Target, the CPS-53 (KpLE1) prophage protein: MASERSTDVQAFIGELDGGVFETKIGAVLSEVASGVMNTKTKGKVSLNLEIEPFDENRVKIKHKLSYVRPTNRGKISEEDTTETPMYVNRGGRLTILQEDQGQLLTLAGEPDGKLRAAGR

Starting nanobody (VHH): QVQLQESGGGLVQPGGSLRLSCAASGFTFSRSYMSWVRQAPGEGREWVSTIMPTGDTTYYADSVKGRFTIARDNVKNTLYLLMDSLKSDDTAVYYCARLDINRGKFDYWGQGTQVTVSS

The predicted pose of the binder on its target:
Amino acid sequence: MASERSTDVQAFIGELDGGVFETKIGAVLSEVASGVMNTKTKGKVSLNLEIEPFDENRVKIKHKLSYVRPTNRGKISEEDTTETPMYVNRGGRLTILQEDQGQLLTLAGEPDGKLRAAGR
Amino acid sequence: QVQLQESGGGLVQPGGSLRLSCAASGFTFSRSYMSWVRQAPGEGREWVSTIMPTGDTTYYADSVKGRFTIARDNVKNTLYLLMDSLKSDDTAVYYCARLDINRGKFDYWGQGTQVTVSS
Repeated sequence: MASERSTDVQAFIGELDGGVFETKIGAVLSEVASGVMNTKTKGKVSLNLEIEPFDENRVKIKHKLSYVRPTNRGKISEEDTTETPMYVNRGGRLTILQEDQGQLLTLAGEPDGKLRAAGR
Repeated sequence: QVQLQESGGGLVQPGGSLRLSCAASGFTFSRSYMSWVRQAPGEGREWVSTIMPTGDTTYYADSVKGRFTIARDNVKNTLYLLMDSLKSDDTAVYYCARLDINRGKFDYWGQGTQVTVSS
């Protein structure tokens, strides 16, 4: 059981910025690859992740996508940085939603398996 | 102004199916986590399902896994819940809710739509 608590990389990448980060990676990879084939000049795509404290049971993932795409007129460089809070579950497993489903989305932190209406 | 309007509820026999819809306006729907939450008579609210903004990943309560399917249409700004193999325990008011991922709380709710599963 403990060995299964490491972060699921596929799920983790897909959860960054609500799925937008993964979609951008796909688009950027295709655009850079096309630019490389059109110009016969190399390009680059870089992913950078920083993990910072966020609250009692979460970290903030600062994730950056940057690229250099060759063009007929030279190159285009761009970078985009966003942040995603993630729960740190048992064993350091990172997930966008807390894994204890009895406490998932509970307001006021009550561990009884029922969702309660939040105060403001 | 954020608005969420559910529809598609009704009376259905056990084993039957329903499709719930939630029309959303007043916010960027395609960037929001959306959820279904239900409340049976005399009970607290129960989380049912959540879908990522892009729709690529879905999450389900164990009680509905395999029977319910959450979906979204980001062009029409509509959230769906496809309910199959309905049981009497599924009788509840079903709410569409927007999840504020930064706060870990639902910040907006619809009016609800009644689903009644009765033999």

The nanobody sits against target residues Gly14 to Glu22, where a short glycine-rich loop links two helical segments, and also reaches target Arg58, Ile96, Leu97 and Leu105. Its CDR1 and CDR2 gather around target Gly18, while CDR3 hydrogen bonds through its backbone to target Arg58. Residues are numbered sequentially along each chain, not by an antibody scheme. All structures and effects on binding described here are computed predictions, not measurements. Each mutant is compared with the parent, meaning the best design up to that point.

Swapping leucine 99 to tyrosine in CDR3 leaves the ranking about the same. Leu99 rests against target Leu105, whereas the tyrosine meets target Leu97 in a shifted pose. Binder Tyr33 gains a hydrogen bond to the backbone of target Gly18 but leaves target Ile96, binder Ile101 reaches target Pro85, and binder Trp47 loses target Leu105. These gains and losses may cancel, and Leu99 stays.

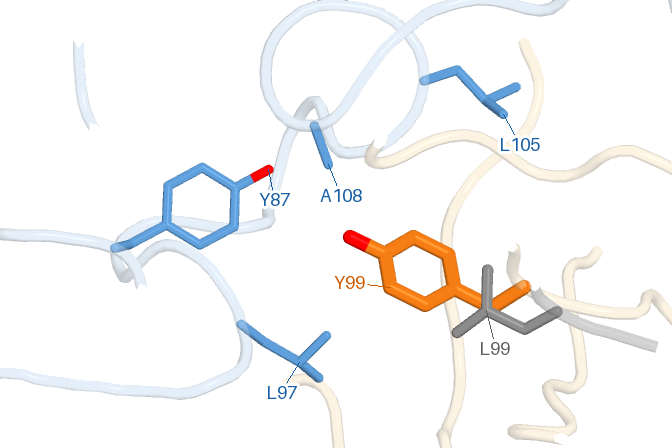
Leucine 99 to tyrosine, with the old side chain in gray, the new one in orange and target Tyr87, Leu97, Leu105 and Ala108 in blue. The close-ups each come from a single predicted structure, whose polar contacts are dashed; some don't hold up in repeat predictions, and the text doesn't count them.

The isoleucine 101 to leucine mutant, also in CDR3, ranks level with the parent. Leucine keeps the backbone hydrogen bond to target Arg58 and the contact with target Ile96, and adds target Pro85, while binder Trp47 moves off target Leu105. A backbone bond need not depend on how the side chain branches, which may be why either isomer serves. The swap is not kept.

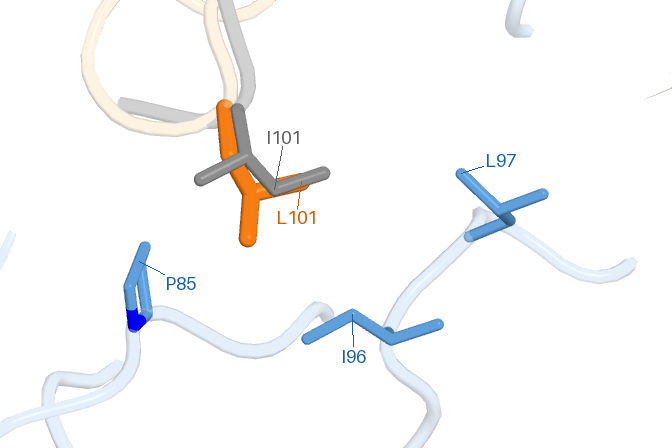
Isoleucine 101 to leucine, beside target Pro85, Ile96 and Leu97.

Changing tyrosine 33 to glutamate in CDR1 gives a far poorer predicted binder. The tyrosine lies against target Gly18 and Ile96, but with glutamate the nanobody cannot be placed reliably. A small, charged side chain is probably ill suited to replace a ring that covers exposed backbone and a hydrocarbon side chain.

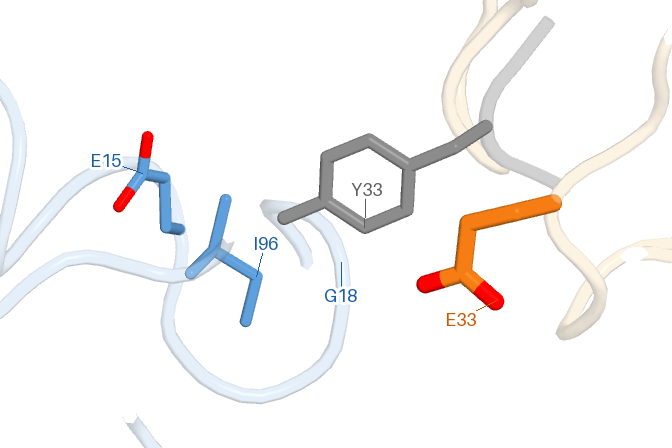
Tyrosine 33 to glutamate, with target Glu15, Gly18 and Ile96.

The swap of methionine 52 to serine in CDR2 ranks lower. Met52 stretches across target Gly14, Glu15 and Gly18, and the mutant has no dependable pose to compare with it. Glycines leave a shallow surface that a long, flexible, nonpolar side chain can cover, and serine is likely too short and polar to do so. The starting design remains the parent.

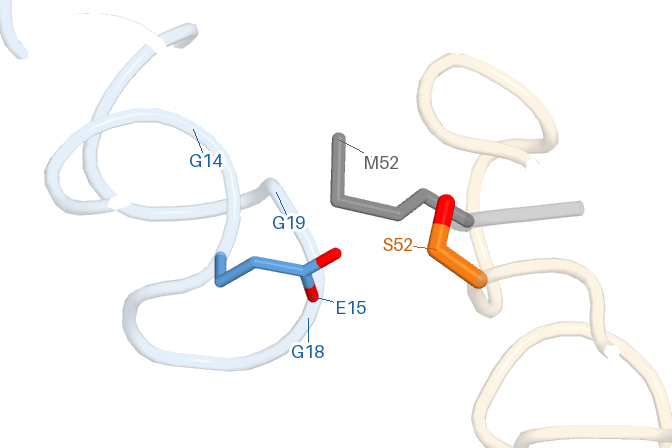
Methionine 52 to serine, with target Gly14, Glu15, Gly18 and Gly19.

With proline 53 changed to valine in CDR2, the nanobody is a better predicted binder. Proline simply leans on target Gly18. Valine keeps that contact, reaches target Val20 and forms a backbone-to-backbone hydrogen bond with Gly18. Unlike proline, valine has an amide hydrogen to donate and leaves the main chain freer, either of which could favor this pairing. As the pose adjusts, binder Tyr33 also hydrogen bonds to the Gly18 backbone, binder Met52 meets target Ile96 and binder Arg45 meets target Glu110. This mutant becomes the parent.

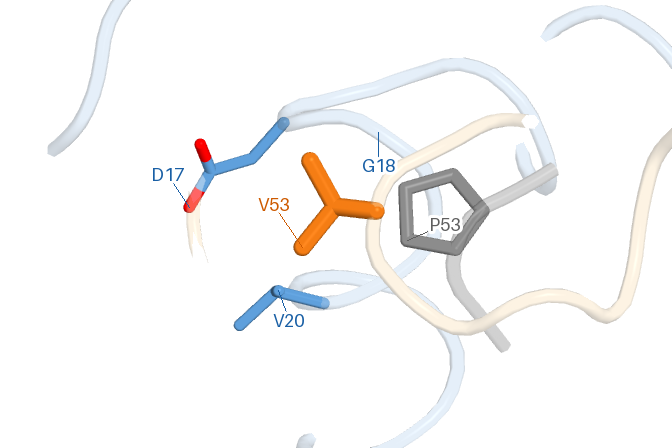
Proline 53 to valine, next to target Asp17, Gly18 and Val20.

At the same position, valine 53 to threonine ranks far lower. Valine's backbone bond and its contacts with target Gly18 and Val20 give way to an uncertain placement of the whole nanobody. Threonine has nearly the same shape and the same backbone chemistry, but carries a hydroxyl in place of a methyl group. This suggests that the site calls for a nonpolar side chain, and Val53 is retained.

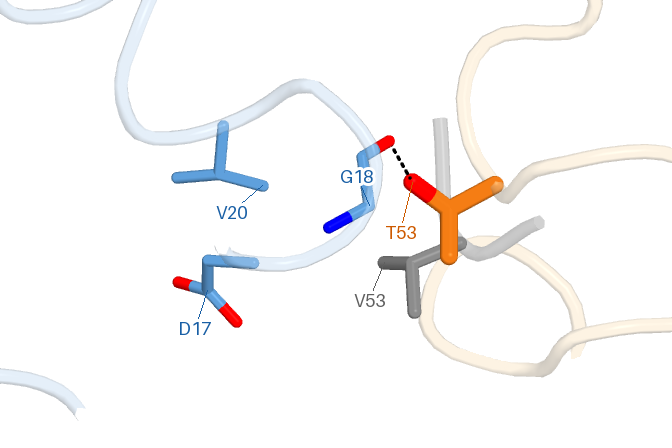
Valine 53 to threonine, next to target Asp17, Gly18 and Val20.

The tyrosine 33 to arginine mutant is a much poorer predicted binder. In this parent, Tyr33 both hydrogen bonds to the backbone of target Gly18 and lies against Gly18 and Ile96. Arginine yields no trustworthy pose. Since both charges fare badly here, the likely cause is loss of the neutral aromatic ring, more than the sign of the charge introduced.

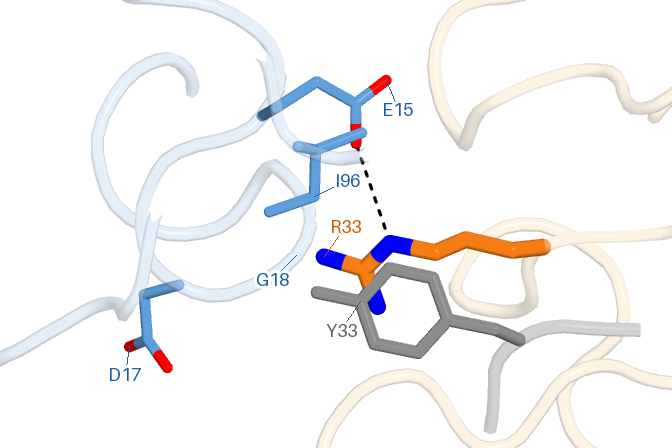
Tyrosine 33 to arginine, with target Glu15, Asp17, Gly18 and Ile96.

Swapping leucine 99 to methionine lowers the ranking. Leu99 now only grazes target Leu97 and Leu107. Methionine settles against Leu97, but the nanobody shifts, separating binder Tyr33 from target Ile96 and binder Trp109 from target Gly109. Those losses may outweigh the gain, although tyrosine at position 99 also cost Tyr33 its Ile96 contact without a penalty, so the contacts explain the result only in part.

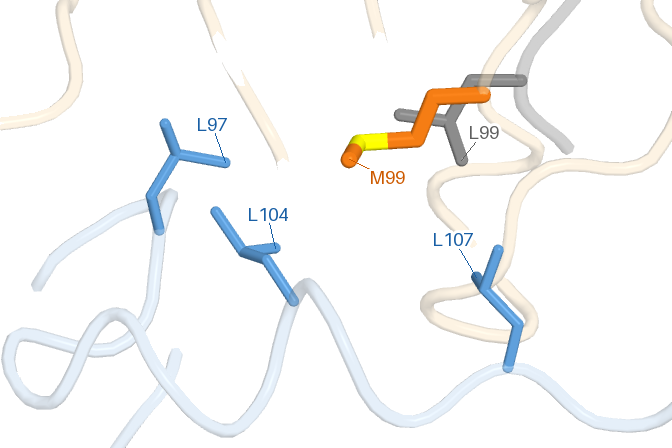
Leucine 99 to methionine, among target Leu97, Leu104 and Leu107.

Tyrosine 108 to phenylalanine, at the end of CDR3, makes neither a better nor a poorer predicted binder. The tyrosine has no consistent partner, while phenylalanine lies against Leu115, Arg116 and Ala117 near the target's C terminus. In the altered pose, binder Arg45 and Trp109 lose target Glu110 and Gly109, respectively. One set of contacts with the target's tail appears to be traded for another, and the parent is unchanged.

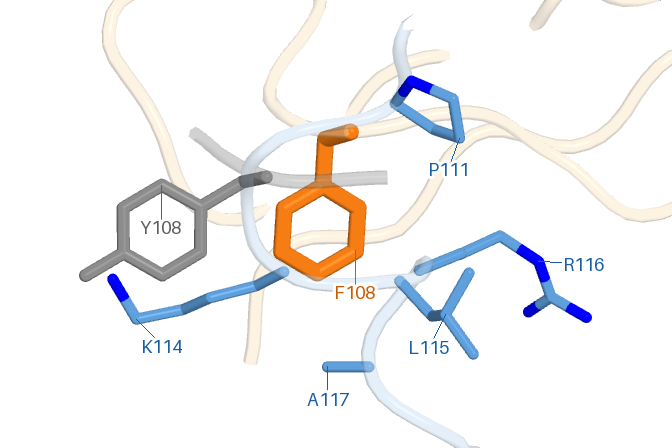
Tyrosine 108 to phenylalanine, with target Pro111, Lys114, Leu115, Arg116 and Ala117.

In CDR1, arginine 31 to glycine ranks lower than the parent. Arg31 forms a salt bridge with target Asp17, at the start of the glycine-rich loop, and glycine makes no lasting contact in its place. Binder Tyr33 and Met52 also slip away from target Ile96. The charge pair may therefore help hold the neighboring contacts in register, though the extra flexibility of glycine could contribute too.

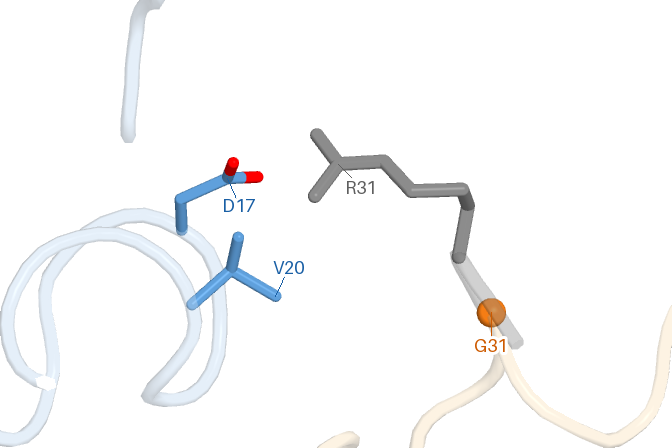
Arginine 31 to glycine, near target Asp17 and Val20.

Changing aspartate 56 to arginine in CDR2 produces a better predicted binder. The aspartate only brushes target Thr23, and in the starting design it lies close to the like charge of target Glu22. Arginine forms a salt bridge with that glutamate. A long, positive side chain facing an acidic residue plausibly accounts for the gain, which comes even though binder Arg45 loses target Glu110 and binder Trp47 loses target Leu104. Arg56 is carried forward with Val53.

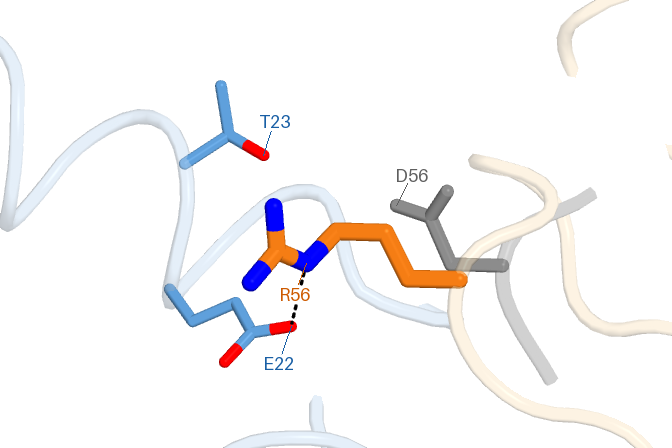
Aspartate 56 to arginine, with target Glu22 and Thr23.

The threonine 54 to histidine mutant, again in CDR2, ranks far lower. Thr54 pairs its backbone with that of target Gly18 and nestles against target Gly19 and Val20. Histidine keeps the backbone bond and the Gly19 contact and adds a hydrogen bond to the backbone of target Gly14, but gives up Val20. The pose moves, bringing binder Lys105 to target Ala108 and taking binder Tyr33 off target Ile96. The larger ring may fit the loop poorly, but the contacts alone do not account for so large a drop.

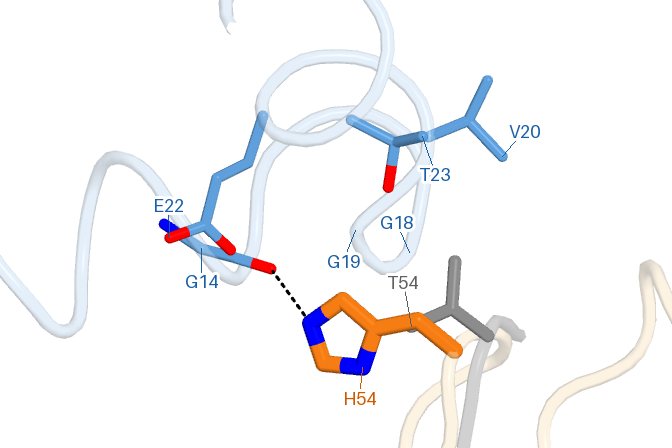
Threonine 54 to histidine, with target Gly14, Gly18, Gly19, Val20, Glu22 and Thr23.

Asparagine 102 to tryptophan in CDR3 ranks higher. Asparagine offers only a backbone hydrogen bond to target Arg58. Tryptophan preserves it and spreads over Phe54, Lys60, Glu83, Thr84 and Pro85 on the target's strands. Its broad indole ring suits aromatic and proline rings as well as the hydrocarbon parts of polar side chains. Covering this patch seems to more than offset the contact between binder Ile101 and target Ile96 that is lost as the pose shifts. Trp102 joins the parent.

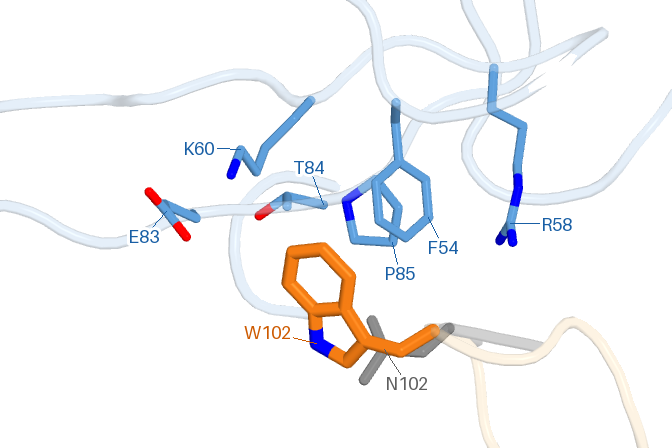
Asparagine 102 to tryptophan, with target Phe54, Arg58, Lys60, Glu83, Thr84 and Pro85.

Swapping valine 53 to leucine gives a comparable predicted binder. Both residues touch target Gly18 and make the backbone bond to it. Leucine also reaches target Val20, which valine no longer does in this parent, while binder Phe106 parts from target Leu115. Taken with proline and threonine, this suggests that the position favors a nonpolar residue with a free backbone amide and allows some latitude in size. Val53 stays.

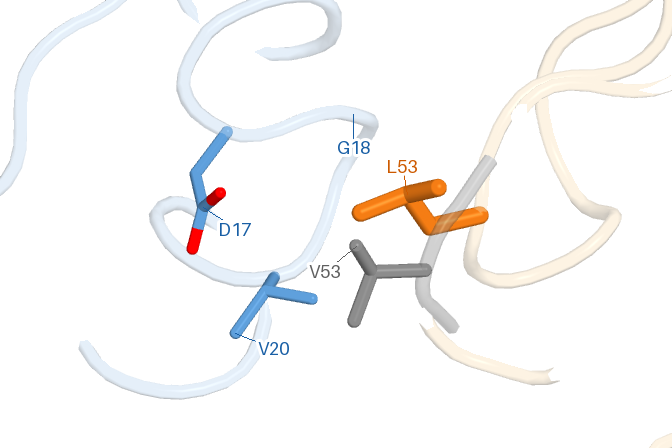
Valine 53 to leucine, next to target Asp17, Gly18 and Val20.

The threonine 57 to methionine mutant in CDR2 is a better predicted binder. Threonine scarcely reaches target Gly14, whereas methionine lies along both Ala11 and Gly14, about a turn apart on the target helix. These small residues probably leave room for a long nonpolar side chain. With the accompanying shift, binder Tyr59 also presses against target Glu15. Met57 is kept.

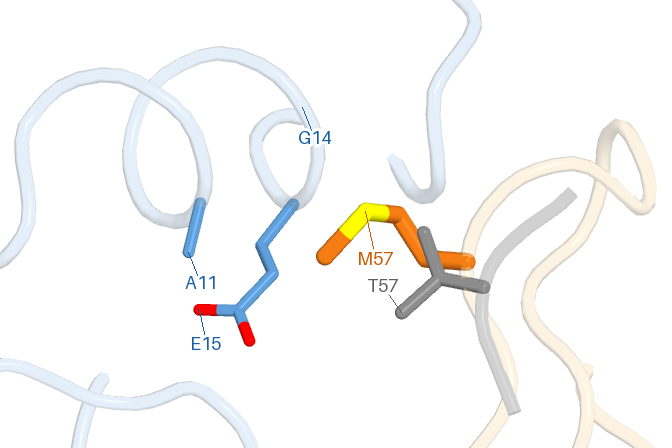
Threonine 57 to methionine, beside target Ala11, Gly14 and Glu15.

With glycine 104 changed to tyrosine in CDR3, the ranking is essentially unchanged. Glycine makes only glancing contact with target Arg58 and Tyr87. The new ring rests on target Tyr87 and Leu97, and the residue hydrogen bonds to the backbone of target Gln98. In the shifted pose, binder Arg45 meets target Gly109 and binder Tyr108 meets target Arg116. The contacts do not reveal why these additions bring no benefit, and Gly104 remains.

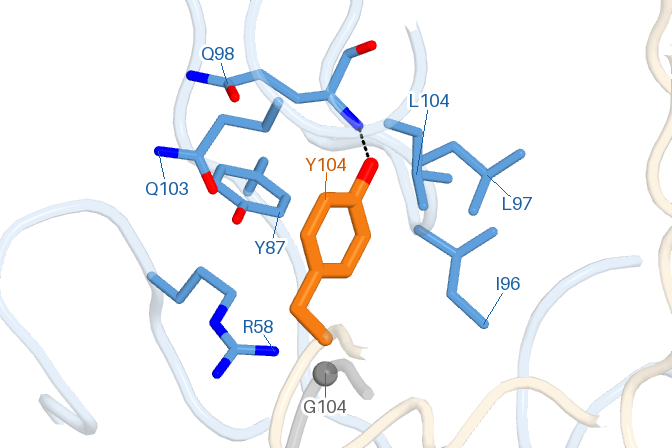
Glycine 104 to tyrosine, with target residues including Arg58, Tyr87, Leu97 and Gln98.

Methionine 57 to valine ranks lower. Valine still touches target Gly14, but the pose shifts and the contact with target Ala11 is lost. Valine and threonine are both short and branched near the backbone, and both trail methionine, so reach along the helix appears to matter beyond nonpolar character alone.

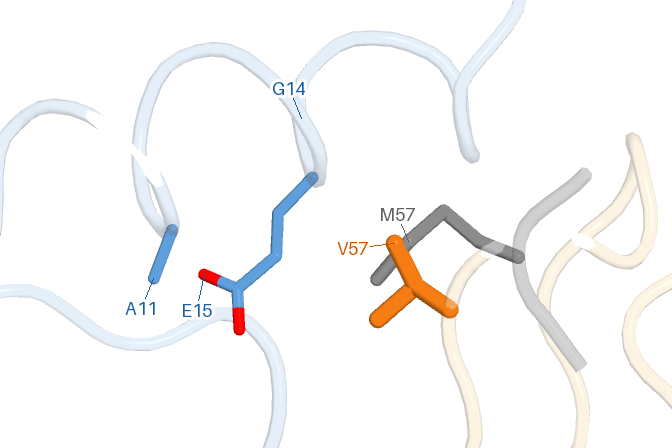
Methionine 57 to valine, beside target Ala11, Gly14 and Glu15.

The best design overall combines proline 53 to valine, aspartate 56 to arginine, threonine 57 to methionine and asparagine 102 to tryptophan. It ranks far higher than the starting nanobody, and its interface is predicted with confidence.

Its sequence: QVQLQESGGGLVQPGGSLRLSCAASGFTFSRSYMSWVRQAPGEGREWVSTIMVTGRMTYYADSVKGRFTIARDNVKNTLYLLMDSLKSDDTAVYYCARLDIWRGKFDYWGQGTQVTVSS

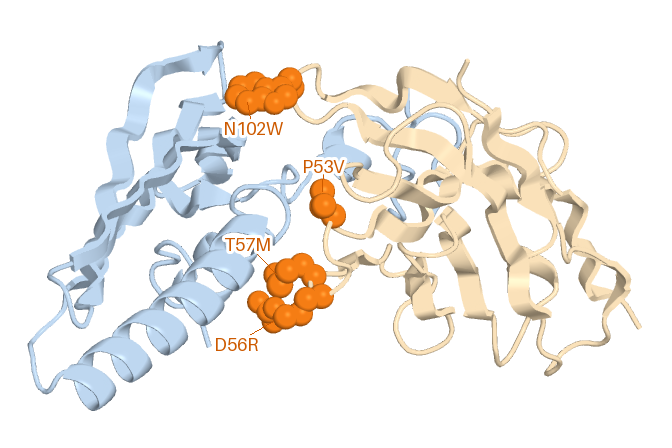
The whole final complex, with the target in pale blue, the nanobody in pale orange and the side chains that differ from the start as orange spheres.

Against this target, the predictions favor a binder that closely follows the loop around Gly18. On the nanobody, that means tyrosine at 33, a long nonpolar residue such as methionine at 52, valine or leucine at 53, and a compact threonine at 54, with the backbones of 53 and 54 hydrogen bonded to the loop. Arginines at binder positions 31 and 56 pair with the flanking target acids, Asp17 and Glu22. Farther out, the predictions favor a long side chain at 57 to reach target Ala11 and a large aromatic at 102 to cover the target's strands, with the backbones of binder 101 and 102 bonded to target Arg58. The final model also places binder Thr50 and Tyr59 on target Leu97, and framework Glu43, Glu46 and Trp47 against target Arg116 or Ala117, though no swap tests these positions.

The predictions disfavor either charge at binder position 33, serine at 52, threonine or proline at 53, histidine at 54, glycine at 31, aspartate at 56, short branched residues at 57 and methionine at 99. Tyrosine at 99 or 104, leucine at 101 and phenylalanine at 108 are tolerated without improving predicted binding, so a new contact is not by itself a reason to keep a swap.